Mutating a nanobody against Endonuclease V

The target is Endonuclease V from Bacteroidota, possibly a single domain of it: MIYAFDSYYYDDKAKTVGIVLDSFTAASPAQVYTEIKEGIEAYEPGAFYKRELPCIASLLQQMPATLPQAIIIDGFVVLDDEGNKGLGGYVFELLEGKVPVIGVAKTDYAGFEQLKRAVLRGESQRPLFVSALGMDIDTAAAHIKSMYGEFRIPQVLKELDTLTKQV

The starting binder is a nanobody (VHH) of 121 residues: QVQLQESGGGLVQAGGSLRLSCAASGRTDSIFSMGWFRQAPGKEREFVAAIWGVDSFTNYADSVKGRFTISRDNAKNTVYLQMNSLKPEDTAVYYCAALAFSESGTIENYWGQGTQVTVSS

Predicted structure:
């Protein structure tokens, strides 16, 4: 099983969605979990994880007690070639490094080159940017490239984004 | 492999305070999260609060934010729930819960027996 998470922020709220995939190539989620949390603090530059990590942790408490093969998050696991944590790095630490975390970013972050991979999908010339902890980064990039769909964004990750915005 | 024992429940007047304790025993080094759930009669069990890992990351249900505080004593393998400004709607059986990594590489849920909290007007 693979888990993927995303959040959408509106007003003082966050809608967080967690999906369960049977494999990286699944065409649709096997299960969908949602939660709306209120009283969300304003965005803090440089510490974006502070508002999303609690939302992911809350969904993990409600999801099946099964160790996934990996977790996919929107954005980066590391923020530089020194390995400073992004959101995915904090998720990895939350699970004590026992679950690999793959970050999939739609926008490049020019601060590093060695700990990310550009992945082209379909006929798009705009790559996705893959980072990972707990998994070889070239293996993680291959998984993201293999995901179902003919477009830049894997179908299940597009569905995940859509579900977060249905408020 | 993990046993959880709650204590500290009881009867309290609205506006009062209680402190719940949950002592863990057995394979406590496999625990990565401890927390509290509650269940009122005729309702589903709901999340209250949890504490994670060595960095003491905490999260709370919206209904208890600002009134309840979760903490732990690692030397005693014990978590606490300080409940302040109690309301009649906080009346429930409170269950301690733990998430642990099994030796087979799965996540396991462990539950205590529950402790009754009753808040009177």
């Amino acid at each position: 099983m693979i888990y993927a998470f995303d959040s959408y922020y509106y007003d003082d709220k966050a809608k967080t969605v967690g999906i369960v995939l049977d494999s990286f190539t699944a065409a649709s989620p096997a299960q969908v979990y949602t939660e709306i949390k209120e009283g969300i603090e304003a965005y803090e530059p440089g510490a974006f994880y502070k508002r999303e990590l609690p939302c992911i942790a809350s969904l993990l408490q409600q999801m099946p007690a099964t160790l996934p093969q990996a977790i996919i998050i929107d954005g980066f696991v590391v923020l530089d070639d020194e390995g400073n944590k992004g959101l995915g790095g904090y998720v990895f630490e939350l699970l004590e490094g026992k679950v690999p975390v793959i970050g999939v970013a739609k926008t490049d972050y020019a601060g590093f080159e060695q700990l990310k991979r550009a992945v082209l999908r379909g006929e798009s010339q705009r790559p996705l940017f893959v980072s990972a902890l707990g998994m070889d980064i070239d293996t993680a990039a291959a998984h993201i490239k293999s995901m179902y769909g003919e477009f830049r964004i894997p179908q299940v990750l597009k569905e995940l984004d859509t579900l977060t915005k249905q408020v | 492999q993990v046993q959880l024992q709650e204590s500290g429940g009881g009867l309290v007047q609205a506006g009062g305070s209680l402190r719940l304790s949950c002592a863990a025993s057995g394979r406590t080094d496999s625990i990565f999260s401890m927390g509290w759930f509650r269940q009122a009669p005729g309702k589903e069990r709901e999340f209250v609060a949890a504490i994670w890992g060595v960095d003491s990351f905490t999260n709370y249900a919206d209904s208890v934010k600002g009134r309840f505080t979760i903490s732990r004593d690692n030397a005693k393998n014990t978590v606490y729930l300080q409940m302040n400004s109690l309301k009649p709607e906080d009346t429930a059986v409170y269950y301690c819960a733990a998430l642990a990594f099994s030796e087979s590489g799965t996540i396991e849920n462990y539950w205590g027996q529950g402790t009754q909290v009753t808040v009177s007007s």

The site on the target takes in helical residues between L53 and Q62 and between Y90 and L95, the loops P64 to P68 and E96 to V99, and the strand I36 to E38. Both chains are numbered sequentially, not by an antibody scheme. All structures and outcomes here are model predictions, untested by experiment.

Each trial makes mutations in the best binder so far, the incumbent, and is compared with it. The first incumbent is the starting nanobody, which cannot be placed reliably on the target.

What does L99F/F101L do in CDR3? The modelled interface improves, and this becomes the incumbent. The binder now settles into a position, with F99 against target L60 and L101 against target K98. An aromatic ring suits a leucine neighbor, and leucine can lie along the hydrocarbon stem of a lysine, but the two mutations cannot be credited separately here.

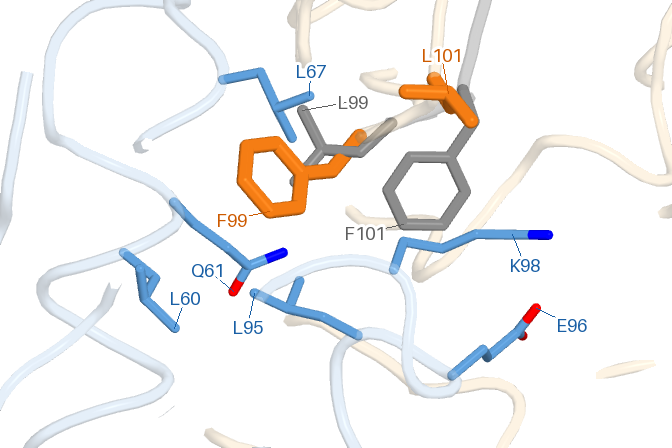
L99F/F101L near target L60, Q61 and K98, with old side chains in gray, new ones in orange and target residues in blue. Each close-up shows one of several predicted models, with close polar atoms joined by dashes; the discussion ignores those that don't recur across predictions.

How does F99Q/T106Y, also in CDR3, fare? It is a large predicted loss, and the incumbent stays. Previously F99 met target L60 and T106 grazed target L67, whereas the variant has no dependable placement. A polar amide may be a poor partner for L60, or tyrosine may be too bulky at 106.

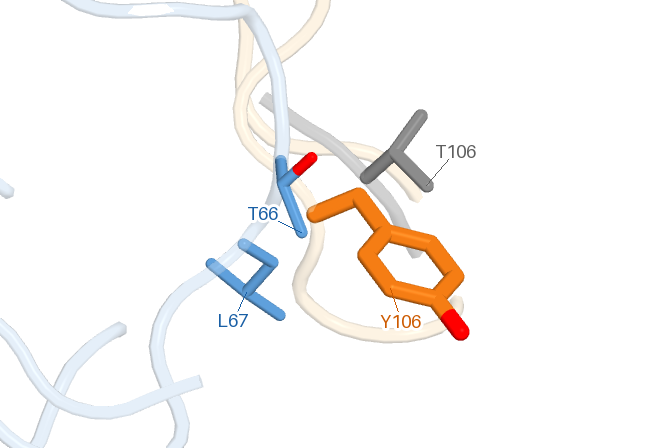
T106Y beside target T66 and L67, with the variant laid onto the earlier design's pose.

What follows from D55L in CDR2? This mutation is expected to help greatly and is carried forward. Binder D55 sat close to target E93, one negative charge beside another. L55 instead rests against target Y90 and E93, and binder V54 gains contact with target E96. The likely explanation is that repulsion gives way to nonpolar contact with a ring and the glutamate's stem.

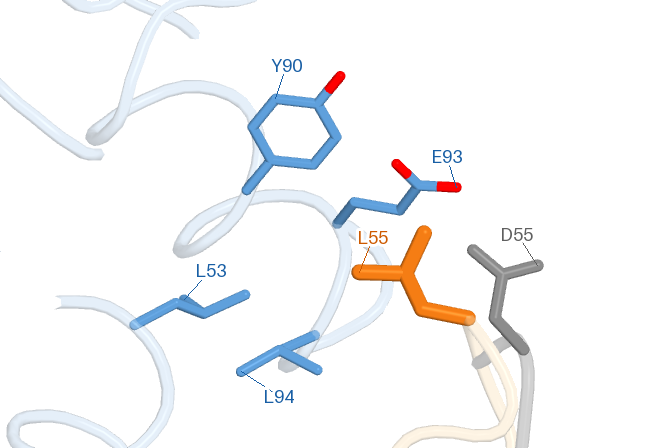
D55L among target L53, Y90, E93 and L94.

What is the effect of I107L/N109R in CDR3? The variant is far inferior by the score and is dropped. Binder I107 made a backbone-to-backbone hydrogen bond with target T66, while L107 lies against target A65, T66 and L67 without that bond. R109 keeps the asparagine's hydrogen bond to the backbone of target Q61. However, binder F99, T106 and E108 lose contact with target Q61, T66 and A65 respectively, suggesting that CDR3 has shifted.

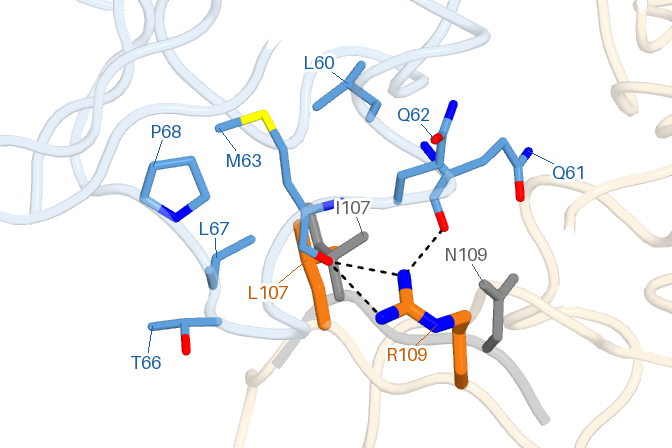
I107L/N109R near target Q61, T66, L67 and P68.

What about F32Y/N59D/N109I, spread over all three CDRs? The modelled interface deteriorates sharply, so none is kept. In the incumbent, F32 lies against target L95, E96 and K98, while N59 and N109 hydrogen-bond to the backbone of target P54 and Q61 respectively. The variant cannot be placed reliably. Aspartate and isoleucine side chains cannot donate hydrogen bonds as asparagine does, which may matter, though the hydroxyl added at 32 could also contribute.

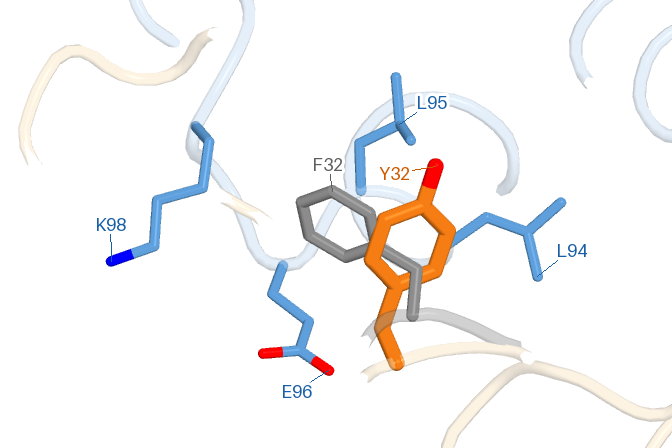
F32Y by target L95, E96 and K98, with the variant laid onto the earlier design's pose.

What does F99L do alone? It is expected to hurt, and F99 stays. The phenylalanine touches both L60 and Q61 of the target, but leucine reaches only Q61. A new contact between binder V54 and target L94 does not compensate. Nonpolar character alone seems insufficient here, and the ring's reach to L60 probably counts.

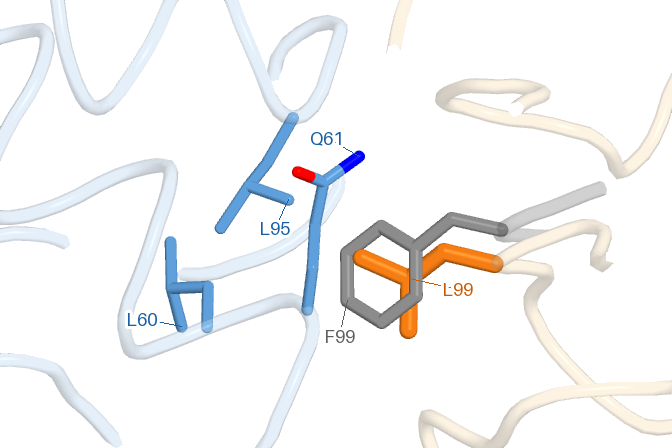
F99L next to target L60, Q61 and L95.

How does F57S in CDR2 compare? The predicted loss is large, and the mutation is discarded. Binder F57 covers target P54, A57 and L94, but with serine the binder has no settled position. A small polar side chain presumably leaves this hydrophobic patch without a partner.

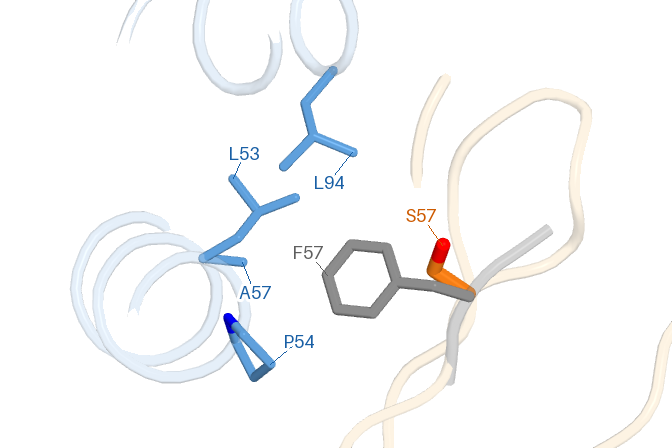
F57S near target P54, A57 and L94, with the variant laid onto the earlier design's pose.

What comes of V54R/L101F, in CDR2 and CDR3? The pair is expected to hurt badly and is not retained. V54 touched target E93 and E96, whereas R54 touches only E96 and forms no salt bridge. F101 adds target L67, L95 and E96 to the K98 contact that leucine made.

Elsewhere, binder F47 meets target Q61, binder D62 forms a salt bridge with target K37, and the backbone of binder I107 bonds to that of target A65. But binder S33 and N59 lose their hydrogen bonds to target Q61 and P54, and F99 leaves target L60. The binder seems to have shifted, giving up more valuable contacts than it gains.

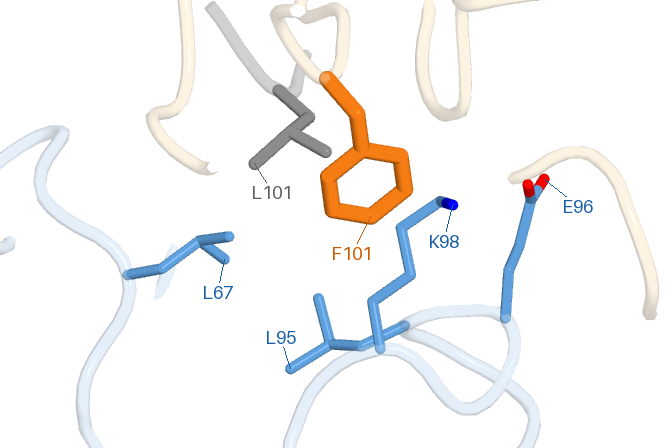
L101F among target L67, L95, E96 and K98.

Where does G53Q/F57V/I107L lead? It brings a predicted gain and becomes the incumbent. In CDR2, Q53 brushes target E96, where glycine had no steady contact. V57 keeps target P54 and L94 and trades A57 for L53, so a smaller nonpolar residue can serve on this patch. In CDR3, L107 preserves the backbone bond to target T66 and adds contact with P68. Binder N59 also gains target S58, while binder D62 leaves target K37. No single mutation can be credited, but leucine's acceptance at 107 casts suspicion on N109R in the earlier pair.

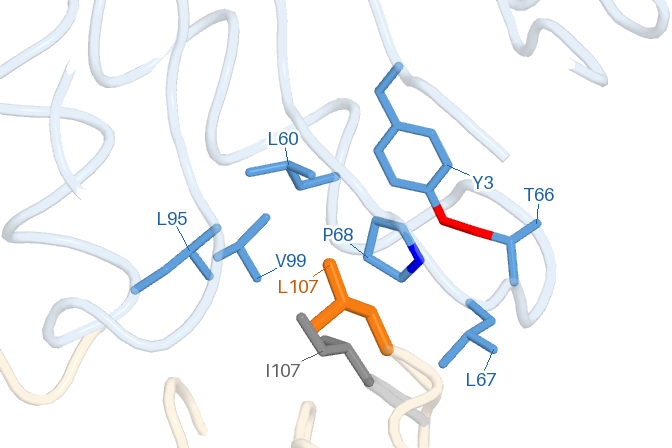
I107L beside target T66, L67, P68 and V99.

What happens with V54I/N59F in CDR2? The variant is inferior by the score and is set aside. I54 adds target L94 to valine's contacts with E93 and E96, and F59 adds target A57 to asparagine's contact with S58. These broader contacts do not explain the result, although phenylalanine does remove a side chain capable of hydrogen bonding.

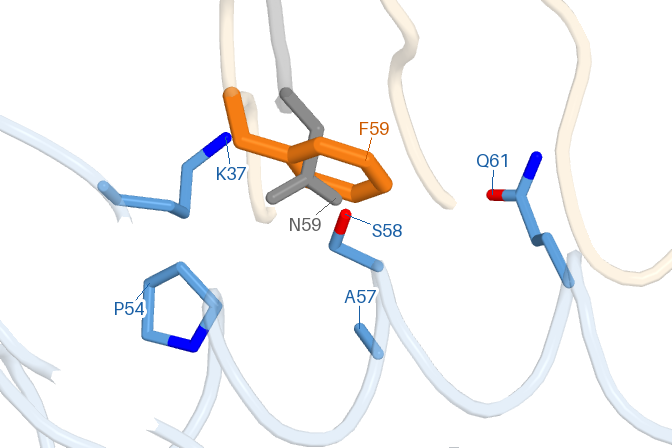
N59F near target P54, A57 and S58.

How does L101I/L107H in CDR3 turn out? The modelled interface deteriorates greatly, leaving the incumbent in place. I101 keeps target K98 and adds L67. H107 gives up leucine's contacts with target T66 and P68, instead touching A65 and hydrogen-bonding to its backbone. Binder K65 gains a bond to the backbone of target G39, but F99 loses target L60 and Q61, and N109 loses its bond to Q61. CDR3 appears to have slipped along the target loop, pulling its other contacts away.

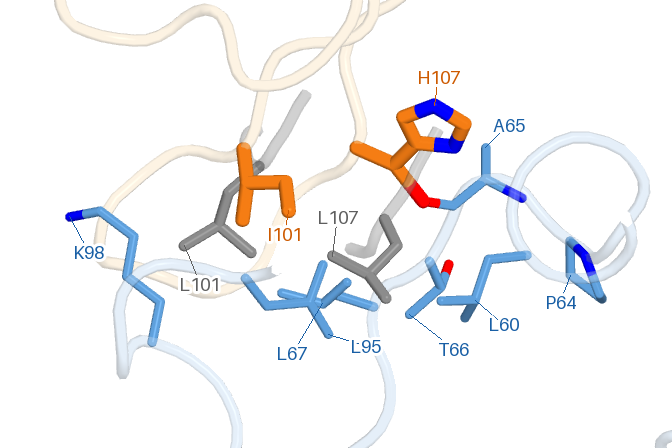
L101I/L107H near target A65, T66, L67 and K98.

What is the result of F99Y/N109S in CDR3? A large loss is predicted, and neither is kept. Y99 holds target Q61 but loses L60, as leucine did, perhaps because its hydroxyl fits poorly in a nonpolar spot. S109 makes no steady contact and may be too short to reach the backbone of target Q61. Binder L107 gains target A65, evidently too little to compensate.

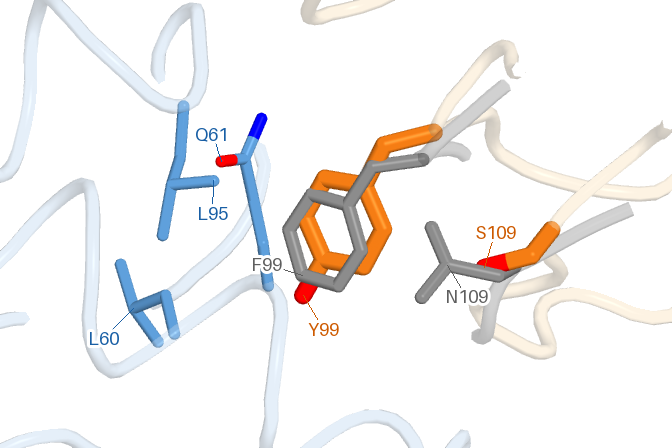
F99Y/N109S next to target L60, Q61 and L95.

What does D29Y/L107F, in CDR1 and CDR3, bring? It is expected to hurt and is not adopted. D29 only grazed target E96, and Y29 has no steady contact, though binder S30 now hydrogen-bonds to E96. F107 keeps target P68 and adds A65, L67 and L95, but its backbone bond moves from T66 to A65. As with histidine, a ring at 107 may displace the loop.

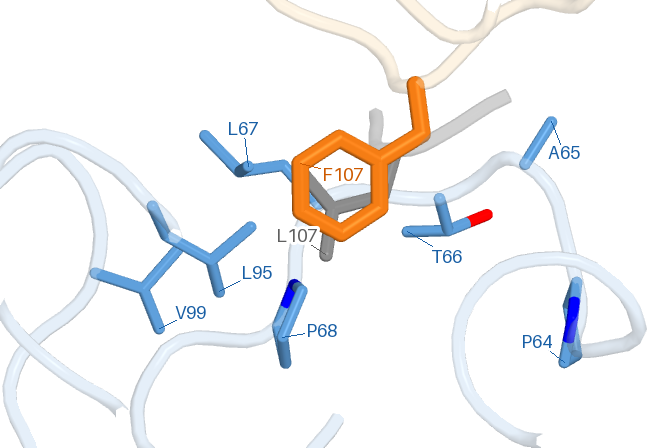
L107F among target A65, T66, L67, P68 and L95.

How does V54R/L101F fare on the present incumbent? Here the modelled interface improves, and both mutations are carried forward. R54 keeps valine's contacts with target E93 and E96 and adds a salt bridge to E96, a natural match for this acidic patch. F101 touches only target K98, as leucine did, and framework residue F37 of the binder gains target Q62. The two backgrounds differ only by G53Q/F57V/I107L, which may let these larger side chains fit without shifting the binder.

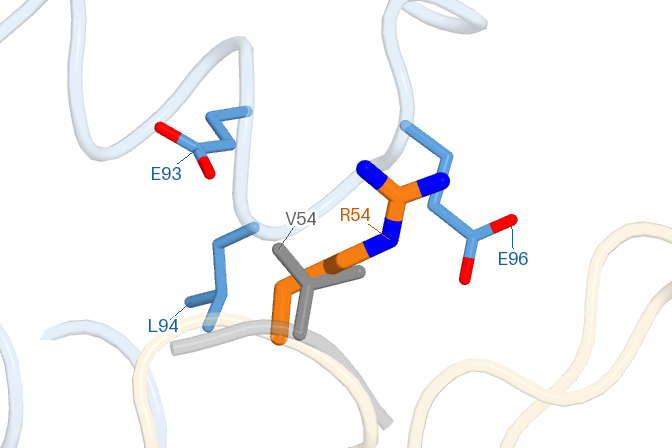
V54R beside target E93, L94 and E96.

What does E108Q/N109R do in CDR3? It is far inferior by the score, so the incumbent stands. Q108 only skims target A65, which glutamate lay against, while R109 retains the bond to the backbone of target Q61. Binder W52 and N59 gain target L60 and A57 respectively, and binder D62 trades contact with target E38 for a salt bridge to K37. Binder F32 and F37 lose target K98 and Q62. Both variants with R109 lose contacts elsewhere, suggesting that arginine is too large here, though it is never tried alone.

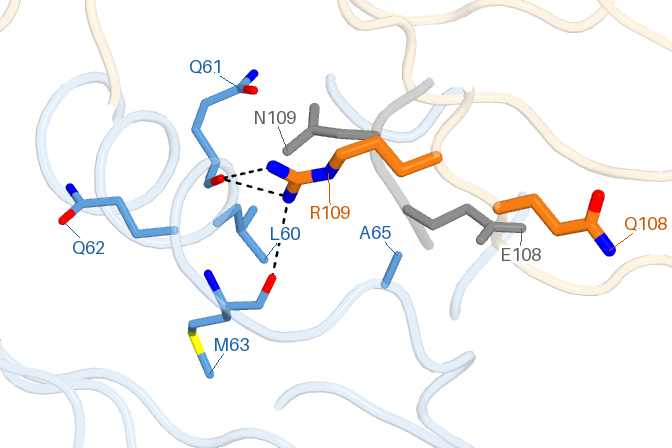
E108Q/N109R near target Q61, Q62 and A65.

The best design overall is far superior to the start by the score, and its interface is predicted with confidence. It carries G53Q/V54R/D55L/F57V/L99F/I107L, with position 101 back to its original phenylalanine: QVQLQESGGGLVQAGGSLRLSCAASGRTDSIFSMGWFRQAPGKEREFVAAIWQRLSVTNYADSVKGRFTISRDNAKNTVYLQMNSLKPEDTAVYYCAAFAFSESGTLENYWGQGTQVTVSS

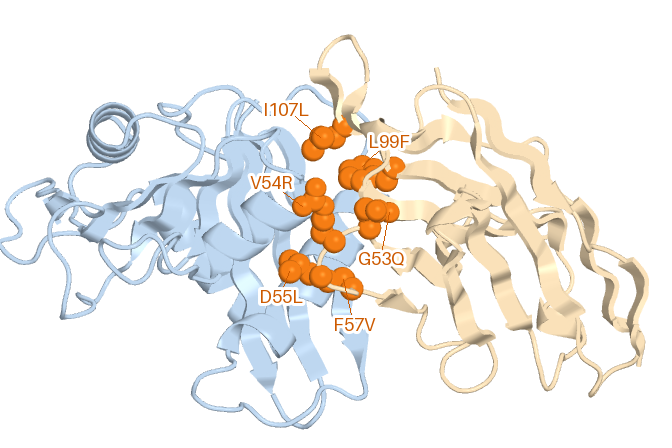
The whole final complex, with the target in pale blue, the binder in pale orange and side chains that differ from the start as orange spheres.

For this target, the predictions favor nonpolar cover of the helices. That means phenylalanine at binder 99 for target L60 and Q61, valine or phenylalanine at 57 for P54 and L94, and leucine at 55 for Y90 and E93. Arginine at binder 54 can pair with target E96, but is favored only in the later background. Binder F32 and W52 add aromatic contact around target L94 and L95, and F101 meets K98.

The predictions also favor an aliphatic residue at binder 107 with its backbone bonded to target T66, and keeping the hydrogen bonds from binder S33 and N109 to target Q61 and from N59 to target P54. They disfavor aspartate at binder 55, serine at 57 and leucine at 99. Less certainly, since these came with other mutations, they disfavor polar groups at 99, rings at 107 and replacing either asparagine. Extra contacts are not expected to help when they cost CDR3 its hold on target L60, Q61 and T66.